# Fitting a minibinder around a phenylalanine loop

A phenylalanine sits on a loop of the DUF2695 domain-containing protein from Planctomycetota, with side chains from two helices of a 94-residue minibinder gathered around it. Beside it lies a helical surface that mixes greasy and charged groups.

The target sequence: MSDPKADARAKLGLSADQFKSLRAFLDGSSFKIKPVCDHSHTRTEEWAGRMGLDMEALVDVLKSMGGACDCKVLAQVTPDKFGW

The starting binder: SRRRMRLLLRLLKRIRKEAKRLVKELGRLLGDKDRLAVVNAELAYGEFDRLYQMHKRAIEKDDFSEEREKQMEDLYKNAKKVVKRIKKLIKKAQ

The two are predicted to dock like this:
Amino acid sequence: MSDPKADARAKLGLSADQFKSLRAFLDGSSFKIKPVCDHSHTRTEEWAGRMGLDMEALVDVLKSMGGACDCKVLAQVTPDKFGW
Amino acid sequence: SRRRMRLLLRLLKRIRKEAKRLVKELGRLLGDKDRLAVVNAELAYGEFDRLYQMHKRAIEKDDFSEEREKQMEDLYKNAKKVVKRIKKLIKKAQ
């Protein structure tokens, strides 16, 4: 019997701390100024690149979970989907 | 006021220099040992730098509104918090 949240975590491939970091960056939390979304994954890709992660793989997974762009990643790919 | 915003711009310039130095030092100390911490600091600096440049350019164009002053005050407060966090990370890494 699969656990949907465990399956989602496995697909995501990020630790809880990495995911929290991504969300904080997308949300502009350090300076409390929400970035304007350009309807792409520009900020997600910047984050992934600095982390040394596969950008395309991460973007594809996020898209599959409803994250069609940076703002949709924040809105749709939420911690509750992963049990976080 | 114009006087206060010019003071804020000097304070922001000074703390930006400090933040840049601290992020470089953190990267040197941690490297791949804690890539997440280094990346978080680098990204925070990048966001700060963009906001600093935005206010600097606005001041150069004579934009001294009360809204800008408030935004610069908030930026400075948040920049101080970021610097403090990075200093703690550096101390822990040494």

That phenylalanine is the target's Phe31. The binder's second helix runs past it and along the helical surface, while the third meets the loop from another side.

Every structure and binding effect here is a computational judgment from a modelled interface, not a measurement. Each mutant carries one swap in the binder and is compared with the template, the best design so far.

## The helical surface and the Phe31 loop

We begin with p.Leu36Gln, at a second-helix leucine lying against the target's Asp17, Gln18, Ser21 and Met51. The mutant is predicted to bind far worse, and the model cannot place it reliably. Glutamine probably brings a polar amide to a spot where the target's methionine prefers hydrocarbon.

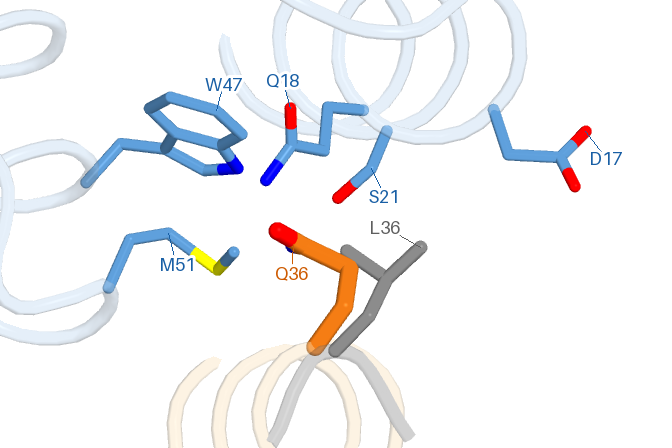
p.Leu36Gln, overlaid on the template's pose near Asp17, Gln18, Ser21 and Met51, with the old side chain gray, the new one orange and target residues blue. In every panel, a dashed line is a polar contact in that particular model; the text counts only contacts that most of the models share.

On the third helix, p.Leu75Trp replaces a leucine that touches the target's Phe31. Predicted binding is much worse. Tryptophan still reaches Phe31, but the binder's Leu51 loses the target's Ile33, suggesting that the bulky ring disturbs the packing around the loop.

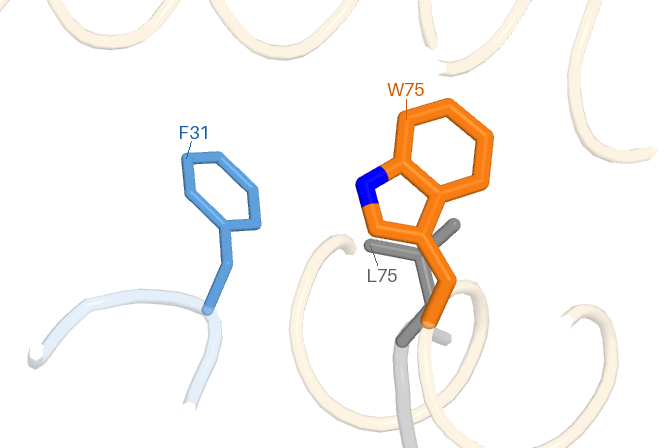
p.Leu75Trp beside the target's Phe31.

With p.Leu75Met, the same Phe31 contact passes to a slimmer, more flexible side chain. This mutant is predicted to bind worse. Methionine only grazes the ring, and the binder's Glu47 loses touch with the target's Phe25. Leucine's compact, branched shape seems to fit better than either replacement.

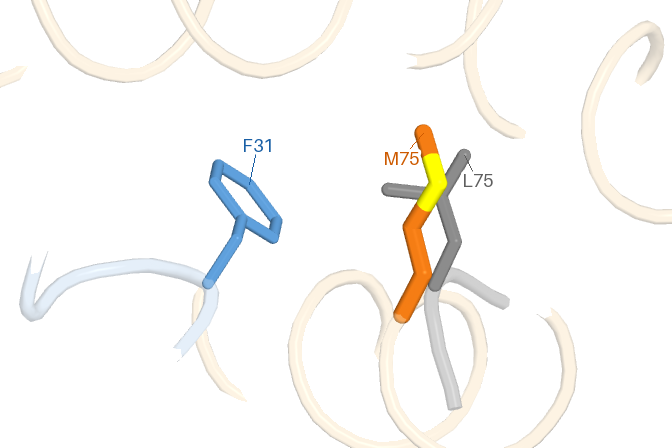
p.Leu75Met beside the target's Phe31.

Back on the second helix, p.Glu47Val changes a residue that rests against the target's Phe25 and Phe31 and forms a salt bridge with its Arg43. The model predicts far worse binding and finds no dependable arrangement. Valine can offer the rings a greasy surface but cannot pair with arginine, so the missing charge is a likely cause.

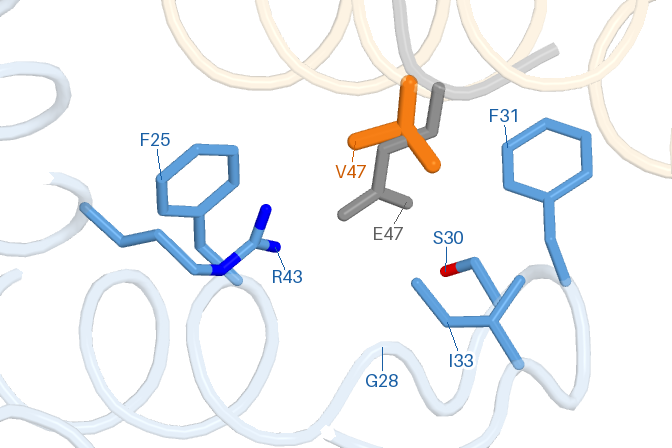
p.Glu47Val with the target's Phe25, Phe31 and Arg43.

The swap p.Leu43Phe puts a ring where leucine nestles among the target's Phe25, Glu46, Trp47 and Arg50. It is predicted to bind worse. Phenylalanine keeps those neighbors, while the binder's Glu47 shifts from the target's Phe25 to Gly28. Aromatic surroundings do not necessarily call for another ring, and this hollow may suit leucine's shape more closely.

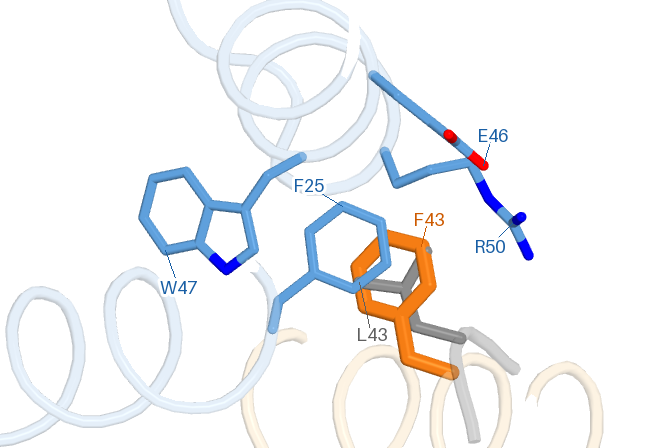
p.Leu43Phe among the target's Phe25, Glu46, Trp47 and Arg50.

Next, p.Leu51Met alters the binder leucine that spans the target's Phe31 and Ile33. Binding is expected to be worse. Methionine touches the same residues, so the contacts do not explain the loss, though ordering a more flexible chain may carry a cost.

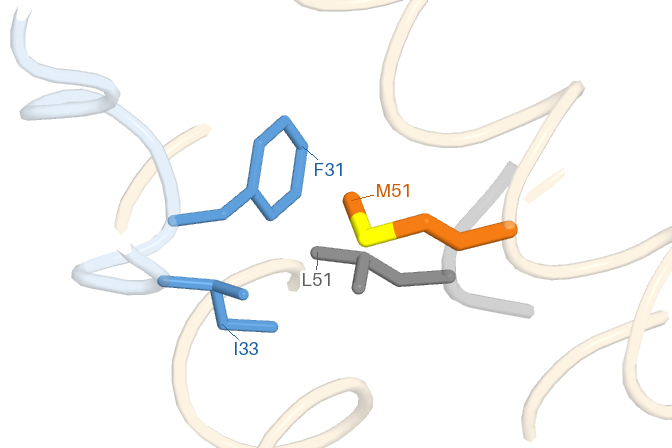
p.Leu51Met with the target's Phe31 and Ile33.

## Around the target's Arg50, Met51 and Ser30

In p.Val39Leu, a second-helix valine that sits against the target's Arg50 and Met51 grows by one carbon. The mutant is predicted to bind far worse, with no trustworthy placement. The helices may approach too closely here to admit a longer side chain.

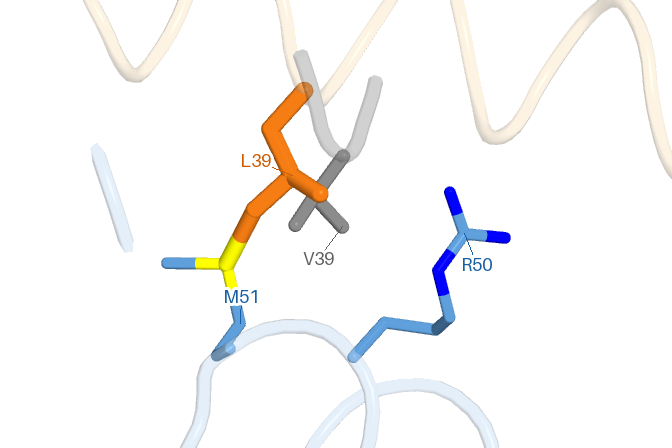
p.Val39Leu by the target's Arg50 and Met51.

One turn earlier, p.Arg35Trp replaces an arginine that hydrogen-bonds to the backbone of the target's Arg50 and Met51 and leans on the methionine. Predicted binding falls steeply, and the complex becomes uncertain. Arginine can offer several hydrogen-bond donors to backbone carbonyls at the end of a helix, which a rigid tryptophan probably cannot imitate.

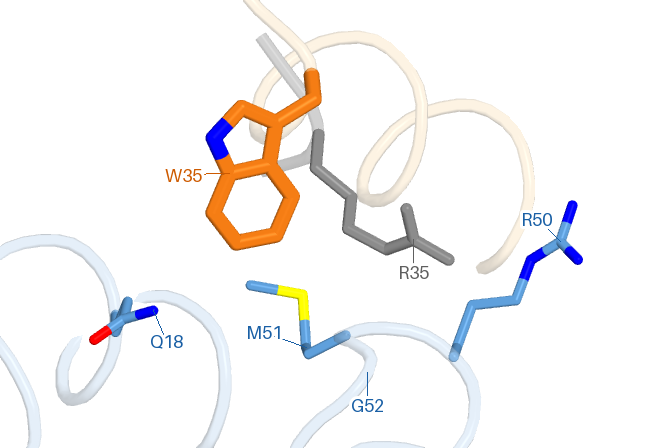
p.Arg35Trp near the target's Arg50, Met51 and Gly52.

The mutant p.Val39Phe returns to the valine facing the target's Arg50 and Met51. It is predicted to bind much worse, again without a reliable docking position. Both leucine and phenylalanine add bulk, which strengthens the case that space is tight.

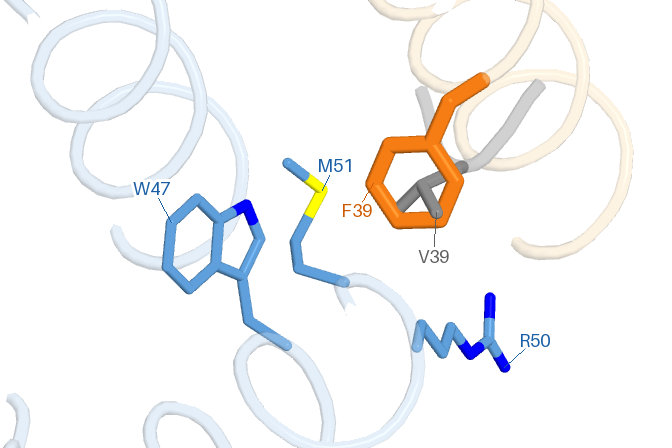
p.Val39Phe by the target's Trp47, Arg50 and Met51.

With p.Ala44Met, a long side chain replaces a second-helix alanine that just brushes the target's Ser30 and Phe31. The prediction is worse binding. Methionine settles against Ser30, and the binder's Arg50 gains a salt bridge to the target's Glu46. However, the binder's Leu43 loses Glu46 and its Glu47 loses Phe25, so the extra bulk may nudge the helix out of its seat.

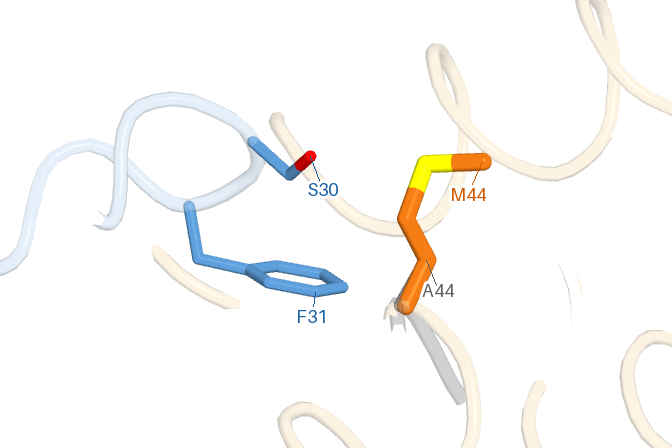
p.Ala44Met with the target's Ser30 and Phe31.

The swap p.Val39Ala trims the valine against the target's Arg50 and Met51 to a methyl group. This mutant is predicted to bind better and becomes the template. Alanine keeps both contacts, the binder's Arg50 pairs with the target's Glu46, and the binder's Glu47 leaves Phe25. Those two shifts also accompanied p.Ala44Met, so they cannot explain the gain alone. More likely, alanine relieves crowding, and it also favors a helix more than valine does.

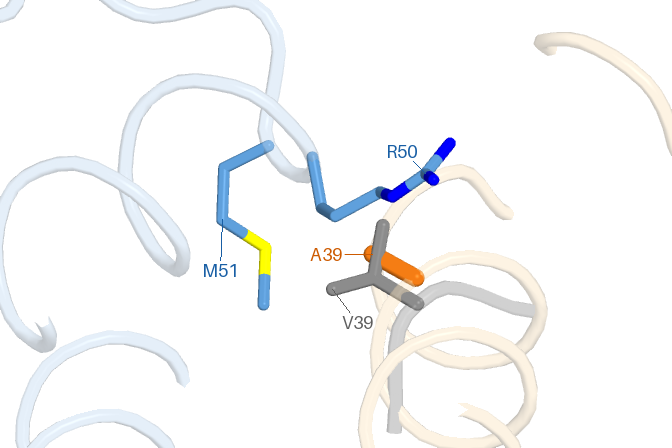
p.Val39Ala by the target's Arg50 and Met51.

On the Ala39 template, p.Arg35Lys exchanges one positive residue for another. Here the arginine hydrogen-bonds to the backbone of the target's Arg50 and touches its Met51. The mutant is predicted to bind worse. Lysine holds no lasting contact with the target, although the binder's Asn78 gains a hydrogen bond to the Phe31 backbone. Charge alone seems insufficient, and arginine's reach and broad tip probably matter.

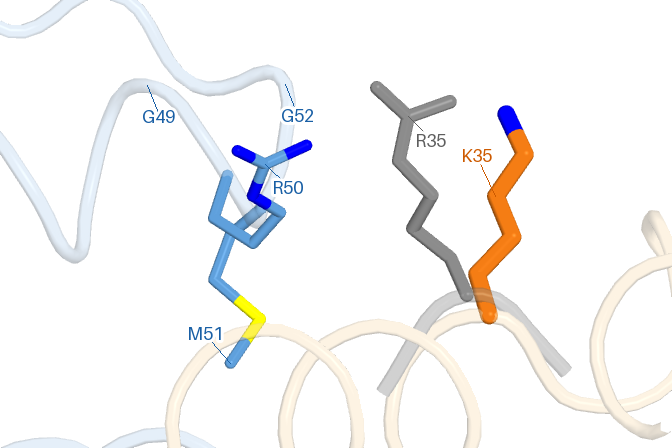
p.Arg35Lys near the target's Gly49, Arg50, Met51 and Gly52.

## A binder loop and the middle of the second helix

In p.Phe64Tyr, a hydroxyl is added to a binder loop residue that has no stable contact with the target. Predicted binding is essentially unchanged, and the template keeps phenylalanine. Tyrosine also stays clear of the target, which probably explains the indifference.

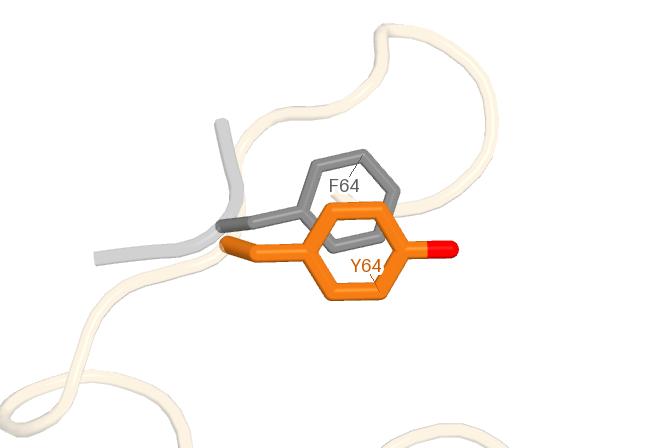
p.Phe64Tyr, with no target residue close enough to draw.

The swap p.Leu43Ile moves the branch point of the leucine held among the target's Phe25, Glu46, Trp47 and Arg50. The model expects far worse binding and cannot settle on a complex. Isoleucine has the same atoms but branches next to the backbone, so it may crowd the entrance to the hollow without filling it.

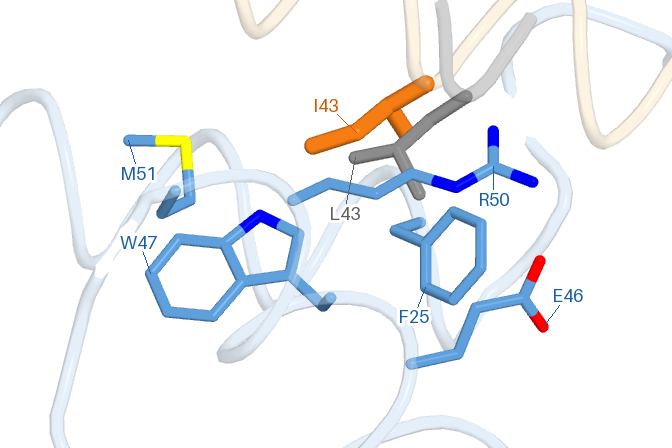
p.Leu43Ile among the target's Phe25, Glu46, Trp47 and Arg50.

With p.Phe48Met, the binder gives up a ring that lies against the target's Phe31. The mutant is predicted to bind much worse. Methionine still touches Phe31, and the binder's Asn78 hydrogen-bonds to that residue's backbone. The binder's Lys81 also draws away from the like-charged target Lys32, but its Leu43 loses the target's Glu46. The apparent gains presumably cannot make up for the broad, rigid surface of a ring.

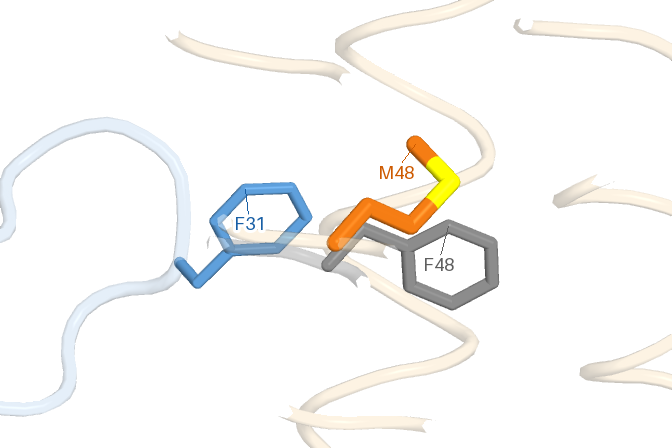
p.Phe48Met beside the target's Phe31.

The mutant p.Leu43Met offers an unbranched chain to the hollow formed by the target's Phe25, Glu46, Trp47 and Arg50. Predicted binding is far worse, and no convincing arrangement emerges. Along with phenylalanine and isoleucine, this suggests that the site selects for shape as well as greasiness.

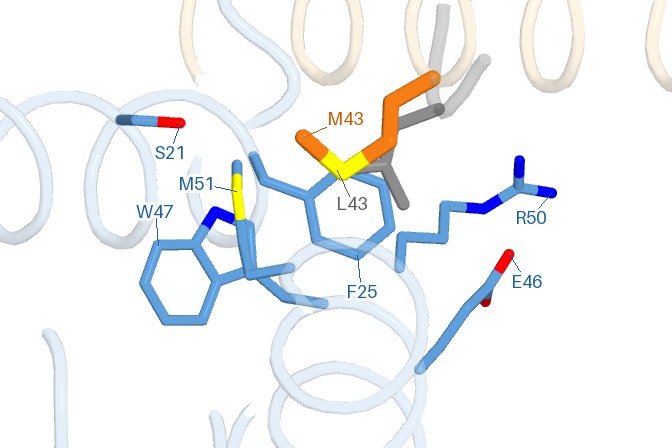
p.Leu43Met among the target's Phe25, Glu46, Trp47 and Arg50.

In p.Glu47Asp, the binder acid that touches the target's Phe31 and pairs with its Arg43 is shortened by one carbon. It is predicted to bind far better and becomes the template, keeping Ala39. Aspartate preserves both interactions. Elsewhere, the binder's Leu36 leaves the target's Gln18, and its Lys81 moves away from the target's Lys32.

Easing that repulsion may help, but it also happened with p.Phe48Met, and the contacts do not fully account for so large a gain. Plausibly, the shorter acid holds the salt bridge with less freedom and a closer fit, whereas valine was short but uncharged.

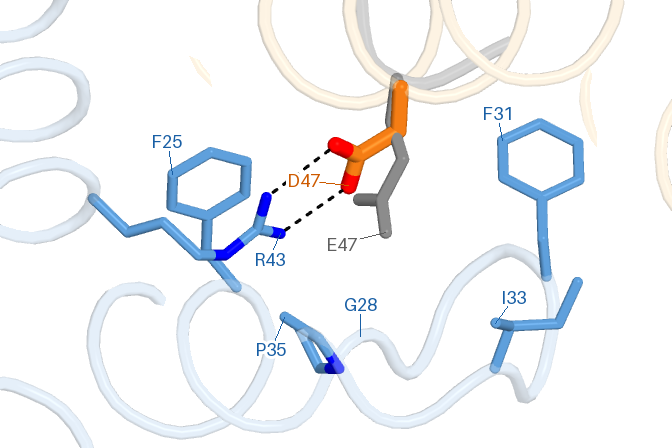
p.Glu47Asp with the target's Phe25, Phe31 and Arg43.

Now p.Leu43Phe is made on the Ala39 and Asp47 template, where leucine still meets the target's Phe25, Glu46, Trp47 and Arg50. This time it is predicted to bind far worse. The ring misses Glu46, the binder's Ala39 loses the target's Arg50 and Met51, and its Arg35 loses Met51 too. The larger side chain appears to prop this stretch of helix away from the target, perhaps a greater penalty in a closer-fitting design.

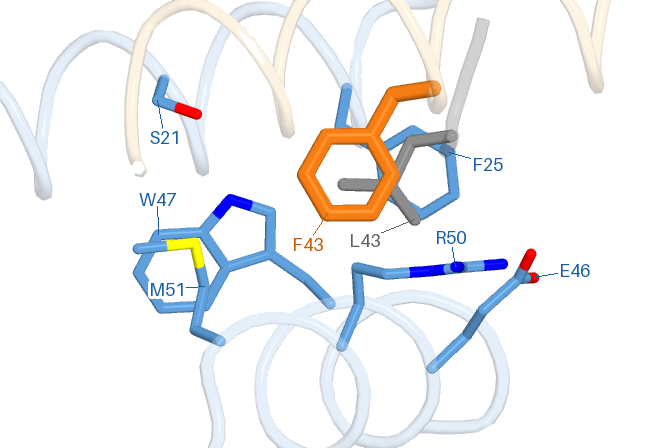
p.Leu43Phe on the Ala39 and Asp47 template, among the target's Phe25, Glu46, Trp47 and Arg50.

## The whole interface

The best design overall is p.Val39Ala + p.Glu47Asp. It is predicted to bind far better than the starting binder, and its interface is modelled with confidence.

Its sequence: SRRRMRLLLRLLKRIRKEAKRLVKELGRLLGDKDRLAVANAELAYGDFDRLYQMHKRAIEKDDFSEEREKQMEDLYKNAKKVVKRIKKLIKKAQ

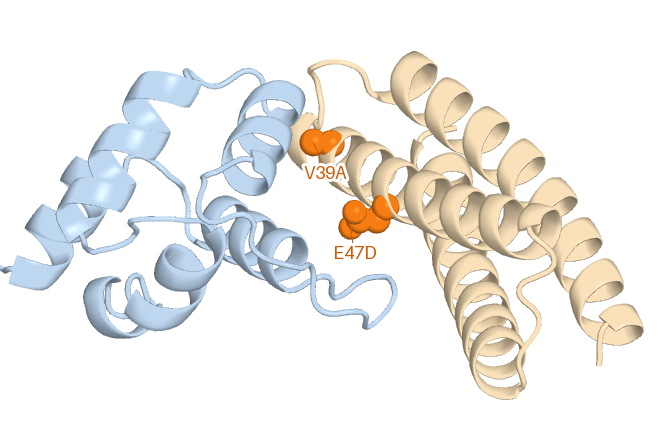
The final complex, with the target pale blue, the binder pale orange and the side chains changed from the start as orange spheres.

Around the target's Phe31, the predictions favor an aromatic ring at binder position 48 and leucines at 51 and 75, with Leu51 also reaching the target's Ile33. Methionine is a poorer substitute at all three, as is tryptophan at 75. Next to this cluster, they favor a short acid at binder position 47, paired with the target's Arg43.

Along the helical surface, the predictions favor leucine at binder position 43, in the hollow by the target's Phe25 and Trp47. Near the target's Met51, they favor arginine at 35, a greasy leucine at 36 and a small alanine at 39. The binder's Asn40 hydrogen-bonds to the target's Ser21, while its Glu42 and Arg50 pair with the target's Arg50 and Glu46, respectively, though no swap tests these residues directly.

The changes to avoid, by these predictions, are added bulk at binder positions 39 and 44, a polar side chain at 36, loss of the acid at 47 and lookalikes for leucine at 43. This target appears to want a helix that can lie close, with compact side chains in the tight spots and its salt bridges intact.